Shaping a minibinder for a Halobacteriales 5'-deoxynucleotidase

An isoleucine near the start of a helix offers both a hydrophobic side chain and backbone hydrogen bonds to a partner. It belongs to our target, a 5'-deoxynucleotidase from Halobacteriales, possibly represented by just one domain. All structures and binding outcomes here come from computation, and none from experiment.

Target sequence: MSRVEFLCQVLDLNDVTRTGWERRGIEKPQRVAGHVWGVSLLTMLFAPEAEGVDPEKARQMAIIHDIAEAKTGDIAVGEVHQEVSISEKVEREEQAIDDLVEIAGEQIPAVEHIPSLWREFEEGETSEANFVRDMDIIEMCLMALKYERQRRYNEEVASDGTYERLDGFFATANNEITTKLGRGLLDEIEIEYKQAKPTE

Starting 80-residue binder: GYKEIIRDAFADNGIKHVVEDNEDDPSVLDVSTYKGDMEYDAQFDKDSASLYVAPGMQDLGPHENRRIDRVIQKAVKAAQ

The predicted pose of the binder on its target:
């Protein structure tokens, strides 16, 4: 077990591409490390305004919420008999968390808190978890806005049978956002997204 | 069976749902849940006891899909 080995492995997040953007044919799609930085920034800026949220805990949660992907990659879930299940993705992420903690051993005491923070985020029951989930969604929508402005998607693969371009990310976000602050941010972003879409 | 286990778990958690045998594949349950205005369609494979997303749902509702899976897996584990 080595401190340096643990640190190098978690920095592999710099090399993991976001699967949702790949599925939409986004040119040079965001890496997971960039996503995590964005969520952490949003959490730092807005957690002080969130009712019932401990800003320090929320920031820690945001920083580590996708840390398992350093080992698993950003697993694409899909259809029965054809792709990876939601259940299998969760199992692989849980194992990745355990593997990362084992690599660090006792040499980085703060690592011992990562599994409980990660599980709290995944369970989505606490105010901090709900807030960080909303910041995760807001970051996704901000990236969708940026990609729409840049026309970085492939129209053929961006269709999911129901939604054109990147519209599906906003449909999902509108239904999943649960905090008042997250709703307010999403509404502002969606106005800008609709203005960015072609007038044709 | 899994159908009853899943239906009971959803009821216990206040989750509006429809759980039915798949018409084409007897090893699969069609699992629909509802939150707000959105319907979340999934498929539960009885052979692996694993939840998949339904066709066309791959990028929709990732947090809700994980919540639904967690409810199902907890109930399946408790029944073993």
């Amino acid at each position: 077990m080595s401190r340096v080995e643990f640190l190098c492995q978690v920095l592999d997040l710099n090399d993991v591409t976001r699967t949702g953007w790949e599925r939409r044919g986004i040119e040079k799609p965001q890496r997971v490390a960039g996503h995590v930085w964005g969520v952490s920034l949003l959490t730092m800026l807005f957690a002080p305004e969130a009712e019932g949220v401990d800003p320090e805990k929320a920031r820690q949660m945001a920083i580590i919420h996708d840390i398992a992907e350093a080992k698993t990659g950003d697993i694409a879930v899909g259809e029965v008999h054809q792709e990876v299940s939601i259940s299998e993705k969760v199992e692989r992420e849980e194992q990745a968390i355990d593997d990362l903690v084992e690599i660090a051993g006792e040499q980085i005491p703060a690592v011992e808190h990562i599994p409980s923070l990660w599980r709290e985020f995944e369970e989505g029951e606490t105010s901090e978890a709900n807030f960080v989930r909303d910041m995760d969604i807001i970051e996704m929508c901000l990236m969708a806005l940026k990609y729409e402005r840049q026309r970085r998607y492939n129209e053929e693969v961006a269709s999911d049978g129901t939604y054109e371009r990147l519209d599906g990310f906003f449909a999902t976000a509108n239904n999943e956002i649960t905090t008042k602050l997250g709703r307010g941010l999403l509404d502002e972003i969606e106005i800008e997204y609709k203005q960015a879409k072609p007038t044709e | 069976g899994y159908k009853e286990i899943i239906r009971d778990a959803f009821a216990d958690n206040g989750i509006k749902h429809v759980v039915e045998d798949n018409e084409d594949d007897p090893s699969v349950l069609d699992v629909s849940t509802y939150k707000g205005d959105m319907e979340y369609d999934a498929q539960f494979d009885k052979d692996s006891a694993s939840l998949y997303v339904a066709p066309g749902m791959q990028d929709l509702g990732p947090h809700e899909n994980r919540r639904i899976d967690r409810v199902i897996q907890k109930a399946v584990k408790a029944a073993q």

The binder lays a strand along that isoleucine, target Ile86, and the preceding loop, while a binder loop and helix reach target Arg23, Asp136 and Glu176. Each step edits the working design, the best so far, and is compared with it. Edited residues are always the binder's, and the partners they touch are the target's.

Problem: Strand residue Gln43 grazes Val80, and loop residue Ala54 has no steady partner. What does Gln43→Val + Ala54→Val do?

Solution: Predicted binding is about unchanged, and the working design stays. Val43 rests against Val80, but binder Val28 loses that same contact, perhaps cancelling any benefit. Val54 finds no partner.

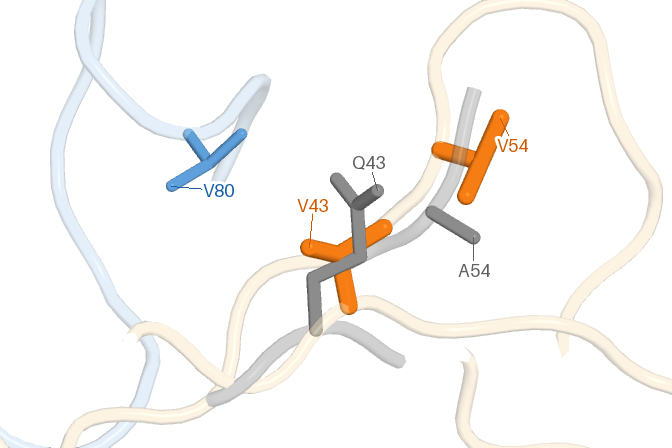
Gln43→Val + Ala54→Val near target Val80, with old side chains gray, new ones orange and target residues blue. The close-ups each come from a single predicted structure, whose polar contacts are dashed; the discussion ignores those that don't recur across predictions.

Problem: Strand residue Leu51 lies against Ile86 and hydrogen-bonds through its backbone to Ile86 and Ser87. Loop residue Pro55 touches Glu79, and Ala54 is free. How does Leu51→Glu + Ala54→Val + Pro55→Lys fare?

Solution: It brings a large predicted loss. Glu51 keeps Ile86 but drops Ser87, while Lys55 gains a backbone bond to Glu79. Charge beside a hydrophobic residue may be costly, as may losing proline's stiffness.

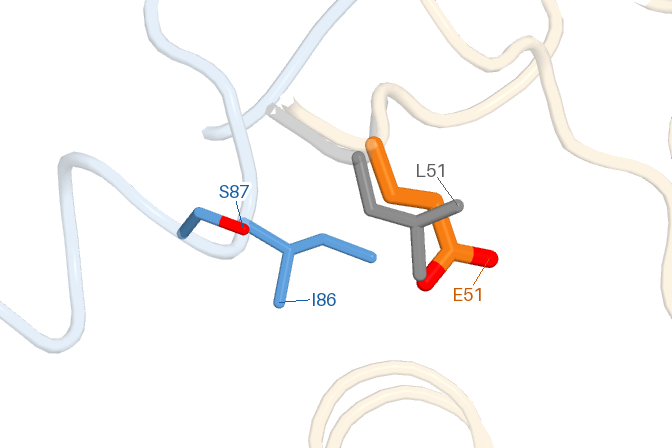
Leu51→Glu beside target Ile86 and Ser87.

Problem: Strand residue Asp45 touches Val80, Leu51 meets Ile86, and helix residue Arg70 bonds to the backbone of Glu122 and Glu123. What follows from Asp45→Asn + Leu51→Arg + Arg70→Gln?

Solution: The predicted loss is large, and the binder can no longer be placed reliably. With no contacts to read, we can only suspect the charge beside Ile86 or the removal of arginine from an acidic patch.

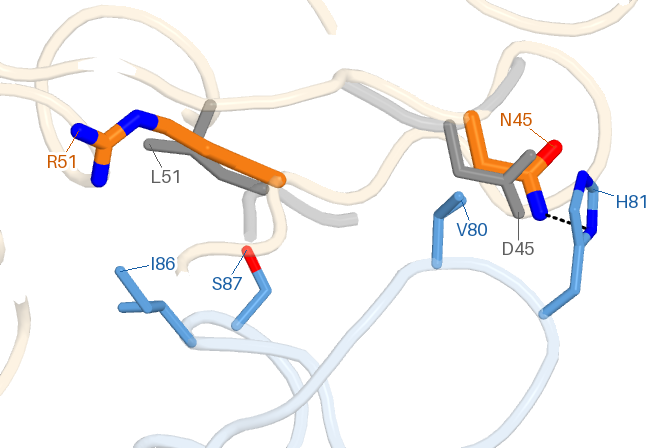
Leu51→Arg + Asp45→Asn with target Val80, His81, Ile86 and Ser87.

Problem: Loop residue Met38 touches Asn175, and Leu51 touches Ile86. Helix residue Arg66 forms salt bridges with Glu93 and Glu122 but sits near the positive Lys89. Does Met38→Asn + Leu51→Trp + Arg66→Phe help?

Solution: This is a predicted loss. Asn38 bonds to the Asn175 backbone, Trp51 retains leucine's contacts, and Phe66 settles against Val90, Trp118 and Glu122. That packing probably cannot repay two lost salt bridges.

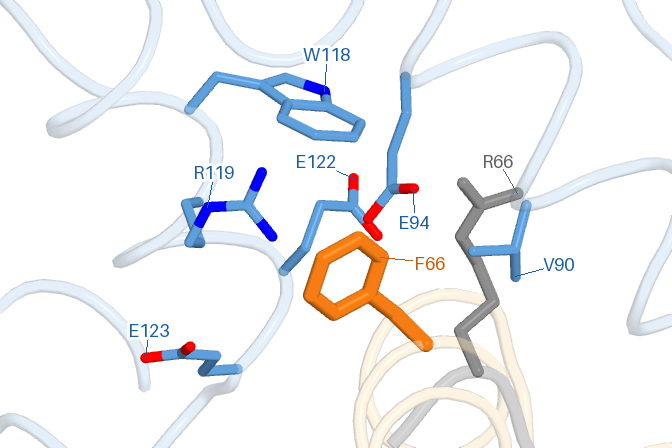
Arg66→Phe near target Val90, Trp118 and Glu122, with the old binder laid onto the new pose.

Problem: Pro55 touches Glu79, Arg70 holds Glu122 and Glu123, and helix residue Gln73 hydrogen-bonds to Ser87. What about Pro55→His + Arg70→His + Gln73→Lys?

Solution: A large predicted loss follows, with no trustworthy binding position. Histidine is shorter than arginine and mostly neutral, so it may serve the acidic patch poorly, but the other edits could also be responsible.

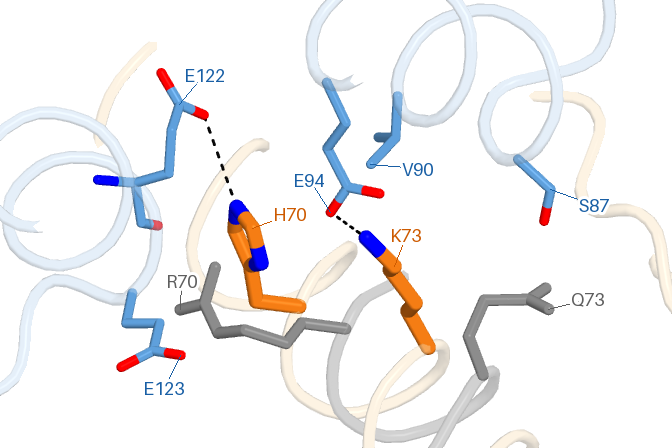
Arg70→His + Gln73→Lys near target Ser87, Glu122 and Glu123.

Problem: Strand residue Ser50 only brushes Ser85 and Ser87. Helix residue Asp69 touches Ile86 and hydrogen-bonds to Ser87. What does Ser50→Lys + Asp69→Asn change?

Solution: It gives a predicted gain and becomes the working design. Lys50 lies on Ser87 and forms a salt bridge with Glu91, Asn69 keeps aspartate's contacts, and binder Leu51 adds a backbone pairing with Ser87. Both edits make the binder less negative beside an acidic helix, so either or both may help.

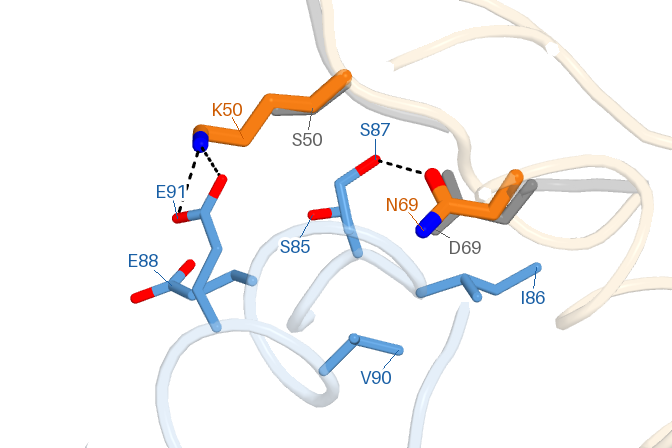
Asp69→Asn + Ser50→Lys near target Ile86, Ser87, Glu88 and Glu91.

Problem: Along the strand, Leu51 pairs with Ile86, Tyr52 covers Glu79, Val80, Val84 and Ser85, and Val53 pairs with Gly78 while touching Val77 and Ile86. How does Leu51→Lys + Tyr52→Lys + Val53→Tyr compare?

Solution: The result is a large predicted loss, and the docking becomes uncertain. Two charges and a bulky ring likely disrupt a close, largely hydrophobic fit.

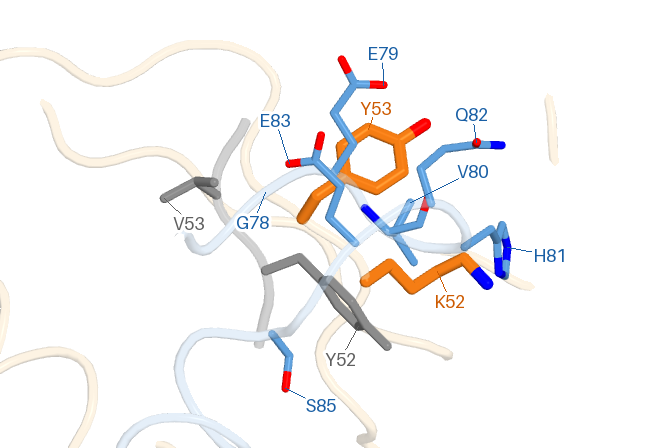
Tyr52→Lys + Val53→Tyr near target Gly78, Glu79 and Val80, with the variant laid onto the earlier pose.

Problem: Gln43 skims Val80, while Leu51 contacts Ile86 and Ser87. Where does Gln43→Tyr + Leu51→Gln lead?

Solution: It leads to a large predicted loss. Tyr43 reaches Val80, but the binder shifts and Gln51 keeps only Ile86. A polar amide may cover isoleucine poorly, though the tyrosine could also drive the shift.

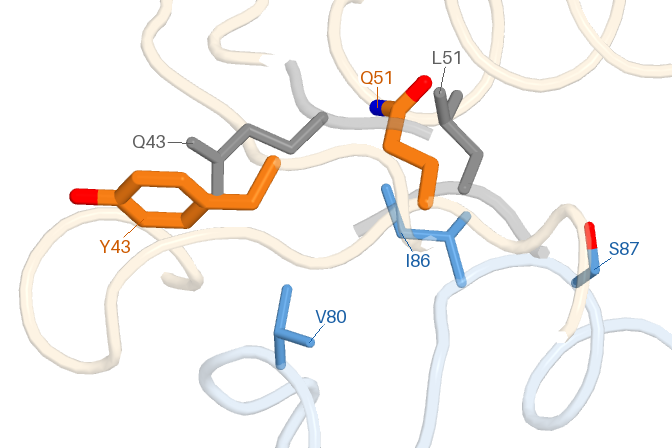
Leu51→Gln + Gln43→Tyr with target Val80, Ile86 and Ser87.

Problem: Val53 meets Val77, Gly78 and Ile86. Loop residue Leu60 rests on Tyr163 and Ala171, with a backbone bond to Asn175. What comes of Val53→Ile + Leu60→Gln?

Solution: Predicted binding suffers a loss. Ile53 preserves valine's contacts, whereas Gln60 just grazes Tyr163 and Thr172. Lost hydrophobic packing at position 60 is the likelier cause.

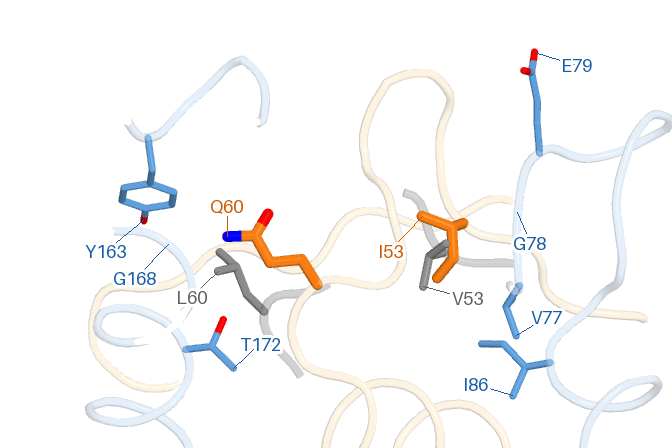
Val53→Ile + Leu60→Gln near target Val77, Ile86, Tyr163 and Thr172.

Problem: Loop residue Lys35 sits near the like-charged Arg133, Asp45 touches Val80, and Lys50 bridges to Glu91. What is the effect of Lys35→Tyr + Asp45→Glu + Lys50→Ser?

Solution: The net effect is a predicted loss. Tyr35 finds Asn175 and Glu45 adds His81, but the binder moves, and its Leu51 lets go of Ser87. Ser50 makes no salt bridge, which suggests, without proving, that the lysine matters.

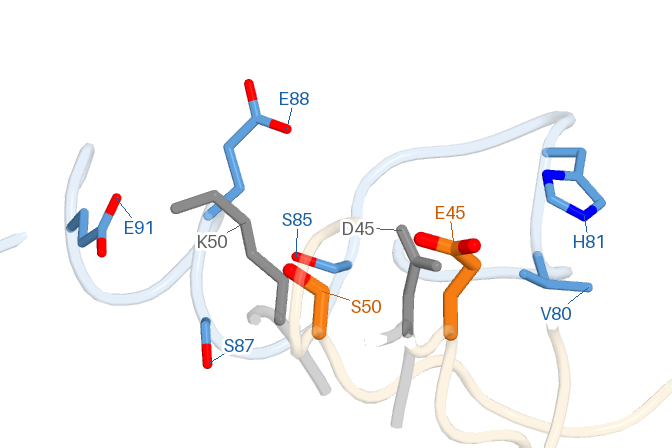
Asp45→Glu + Lys50→Ser near target Val80, His81, Ser87 and Glu91.

Problem: Loop residue Met57 touches Asp160. In the helix, His63 sits among Arg133, Ile137 and Glu176 and hydrogen-bonds to Asp136, while the Glu64 backbone bonds to Glu176. How does Met57→Gln + His63→Tyr + Glu64→Lys perform?

Solution: Here there is a predicted loss. Gln57 has no steady partner, but Tyr63 keeps histidine's contacts and adds Phe121, and Lys64 adds a bond to the Asn175 backbone. These contacts do not readily explain the result.

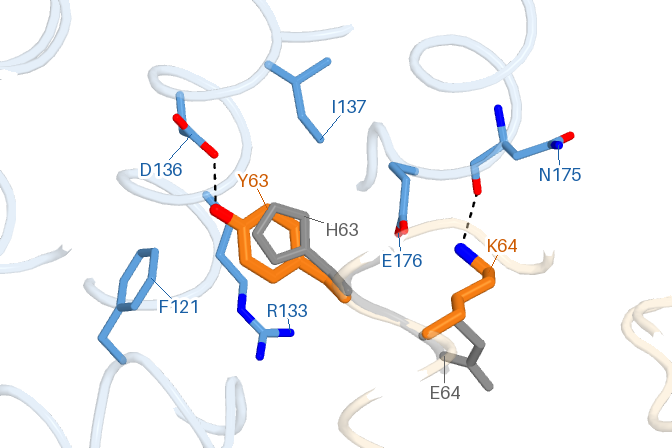
His63→Tyr + Glu64→Lys near target Phe121, Asp136, Asn175 and Glu176.

Problem: Loop residue Tyr40 touches Asn175 and bonds to its backbone, and Arg66 bridges Glu93 and Glu122. What happens with Tyr40→Arg + Arg66→Phe?

Solution: A large loss is predicted. Arg40 scarcely reaches Glu176, and Phe66 lies against Ile86 and Lys89. Both variants with Phe66 give up the salt bridges and fall behind, suggesting that this acidic patch prefers a positive partner.

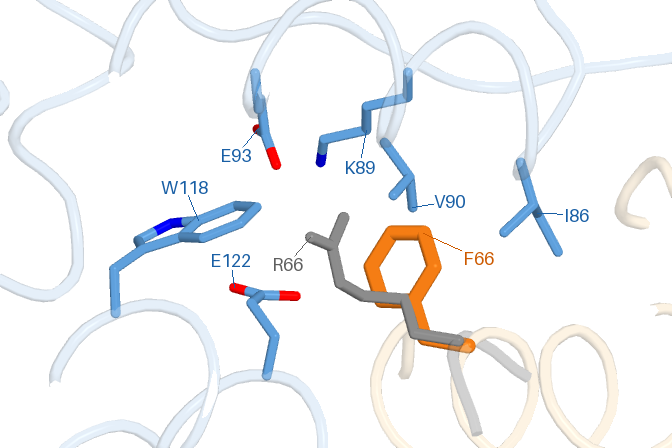
Arg66→Phe near target Ile86, Lys89, Glu93 and Glu122.

Problem: Loop residue Thr33 has no steady partner, Met38 touches Asn175, and Pro62, at the helix start, rests on Thr172 and Glu176. What does Thr33→Glu + Met38→Glu + Pro62→Glu do?

Solution: This yields a predicted gain, and all three edits enter the working design. Glu33 hydrogen-bonds to Asn175, Glu38 makes no lasting contact, and Glu62 bonds to Glu176 through its backbone. The binder shifts, and its Lys50 now bridges to Glu88. Unlike proline, glutamate has a backbone NH to donate, which may contribute, though no edit is isolated.

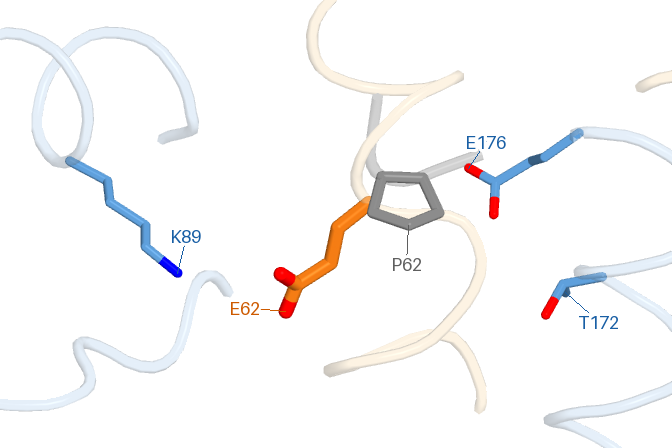
Pro62→Glu near target Lys89, Thr172 and Glu176.

Problem: Asp45 touches Val80, and Leu51 pairs with Ile86. How does Asp45→Glu + Leu51→Met turn out?

Solution: It is a predicted loss. Glu45 adds His81 and Met51 keeps Ile86, but binder Val53 leaves Ile86 and binder Gln58 loses bonds to Arg23 and Val77. The longer side chains may unsettle their neighbours.

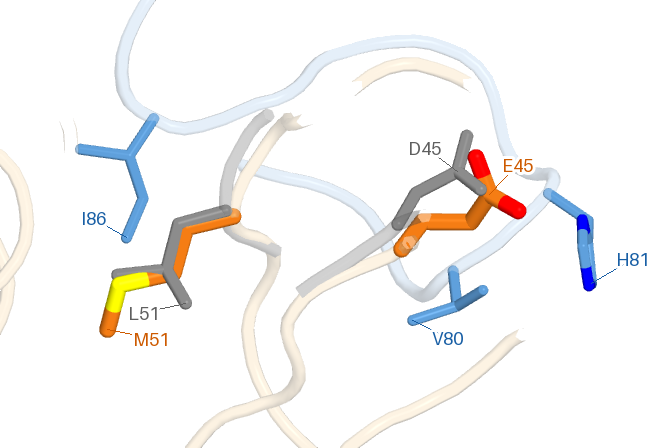
Leu51→Met + Asp45→Glu with target Val80, His81 and Ile86.

Problem: Gln43 now rests on Val80, while Leu51 and Val53 both touch Ile86. What about Gln43→Met + Leu51→Glu + Val53→Thr?

Solution: The predicted loss is large, leaving no dependable model of the complex. Making both strand neighbours of Ile86 polar probably undermines the packing there.

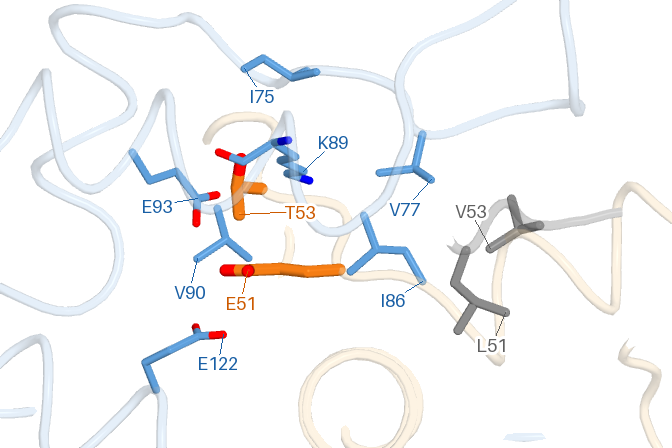
Val53→Thr + Leu51→Glu near target Val77 and Ile86, with the variant laid onto the earlier pose.

Problem: Gln43 touches Val80, Leu60 nestles among Arg24, Tyr163, Gly168 and Phe169, and Glu64 contacts Glu176. What results from Gln43→His + Leu60→Tyr + Glu64→Leu?

Solution: The outcome is a predicted loss. Tyr60 adds hydrogen bonds to Arg24 and Asp160, and Leu64 keeps Glu176, but His43 leaves Val80. Binder Asp25, Glu33 and Asp45 also lose contacts, so the larger ring may fit at the expense of other regions.

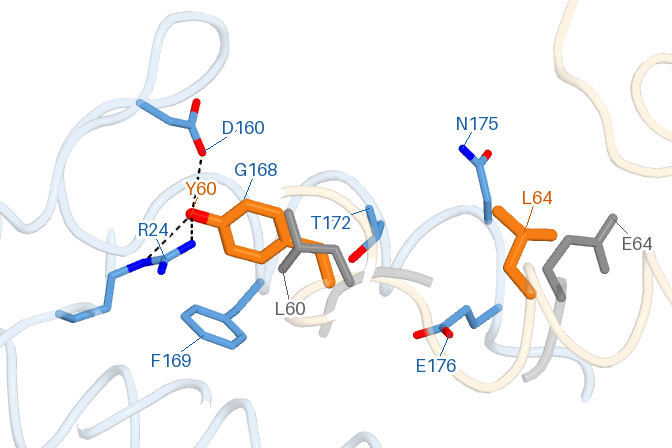
Leu60→Tyr + Glu64→Leu near target Arg24, Asp160, Phe169 and Glu176.

The best design carries Thr33→Glu + Met38→Glu + Ser50→Lys + Pro62→Glu + Asp69→Asn. It shows a large predicted gain over the start, with a confidently modelled interface.

Final binder: GYKEIIRDAFADNGIKHVVEDNEDDPSVLDVSEYKGDEEYDAQFDKDSAKLYVAPGMQDLGEHENRRINRVIQKAVKAAQ

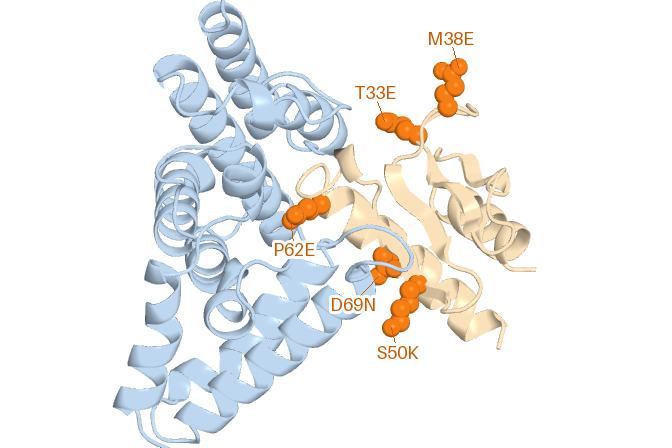
The final complex, with the target pale blue, the binder pale orange and side chains changed from the start as orange spheres.

The predictions favor a binder strand of Leu51, Tyr52 and Val53 that pairs with target Gly78 and Ile86 and covers the loop between them. They favor positive side chains at binder positions 50, 66 and 70, facing target Glu88, Glu93 and Glu122, and a neutral amide at 69 beside target Ser87. Elsewhere, binder Leu60 packs against target Tyr163 and Phe169, binder His63 bonds to target Asp136, and the backbone of binder residues 62 to 64 holds target Glu176, with binder Glu33 reaching target Asn175.

They disfavor polar or charged replacements along binder positions 51 to 53, and trading away either helix arginine. Every variant that replaces binder Leu51 shows a predicted loss, even with methionine or tryptophan. Because edits always come in groups, these preferences remain inferences.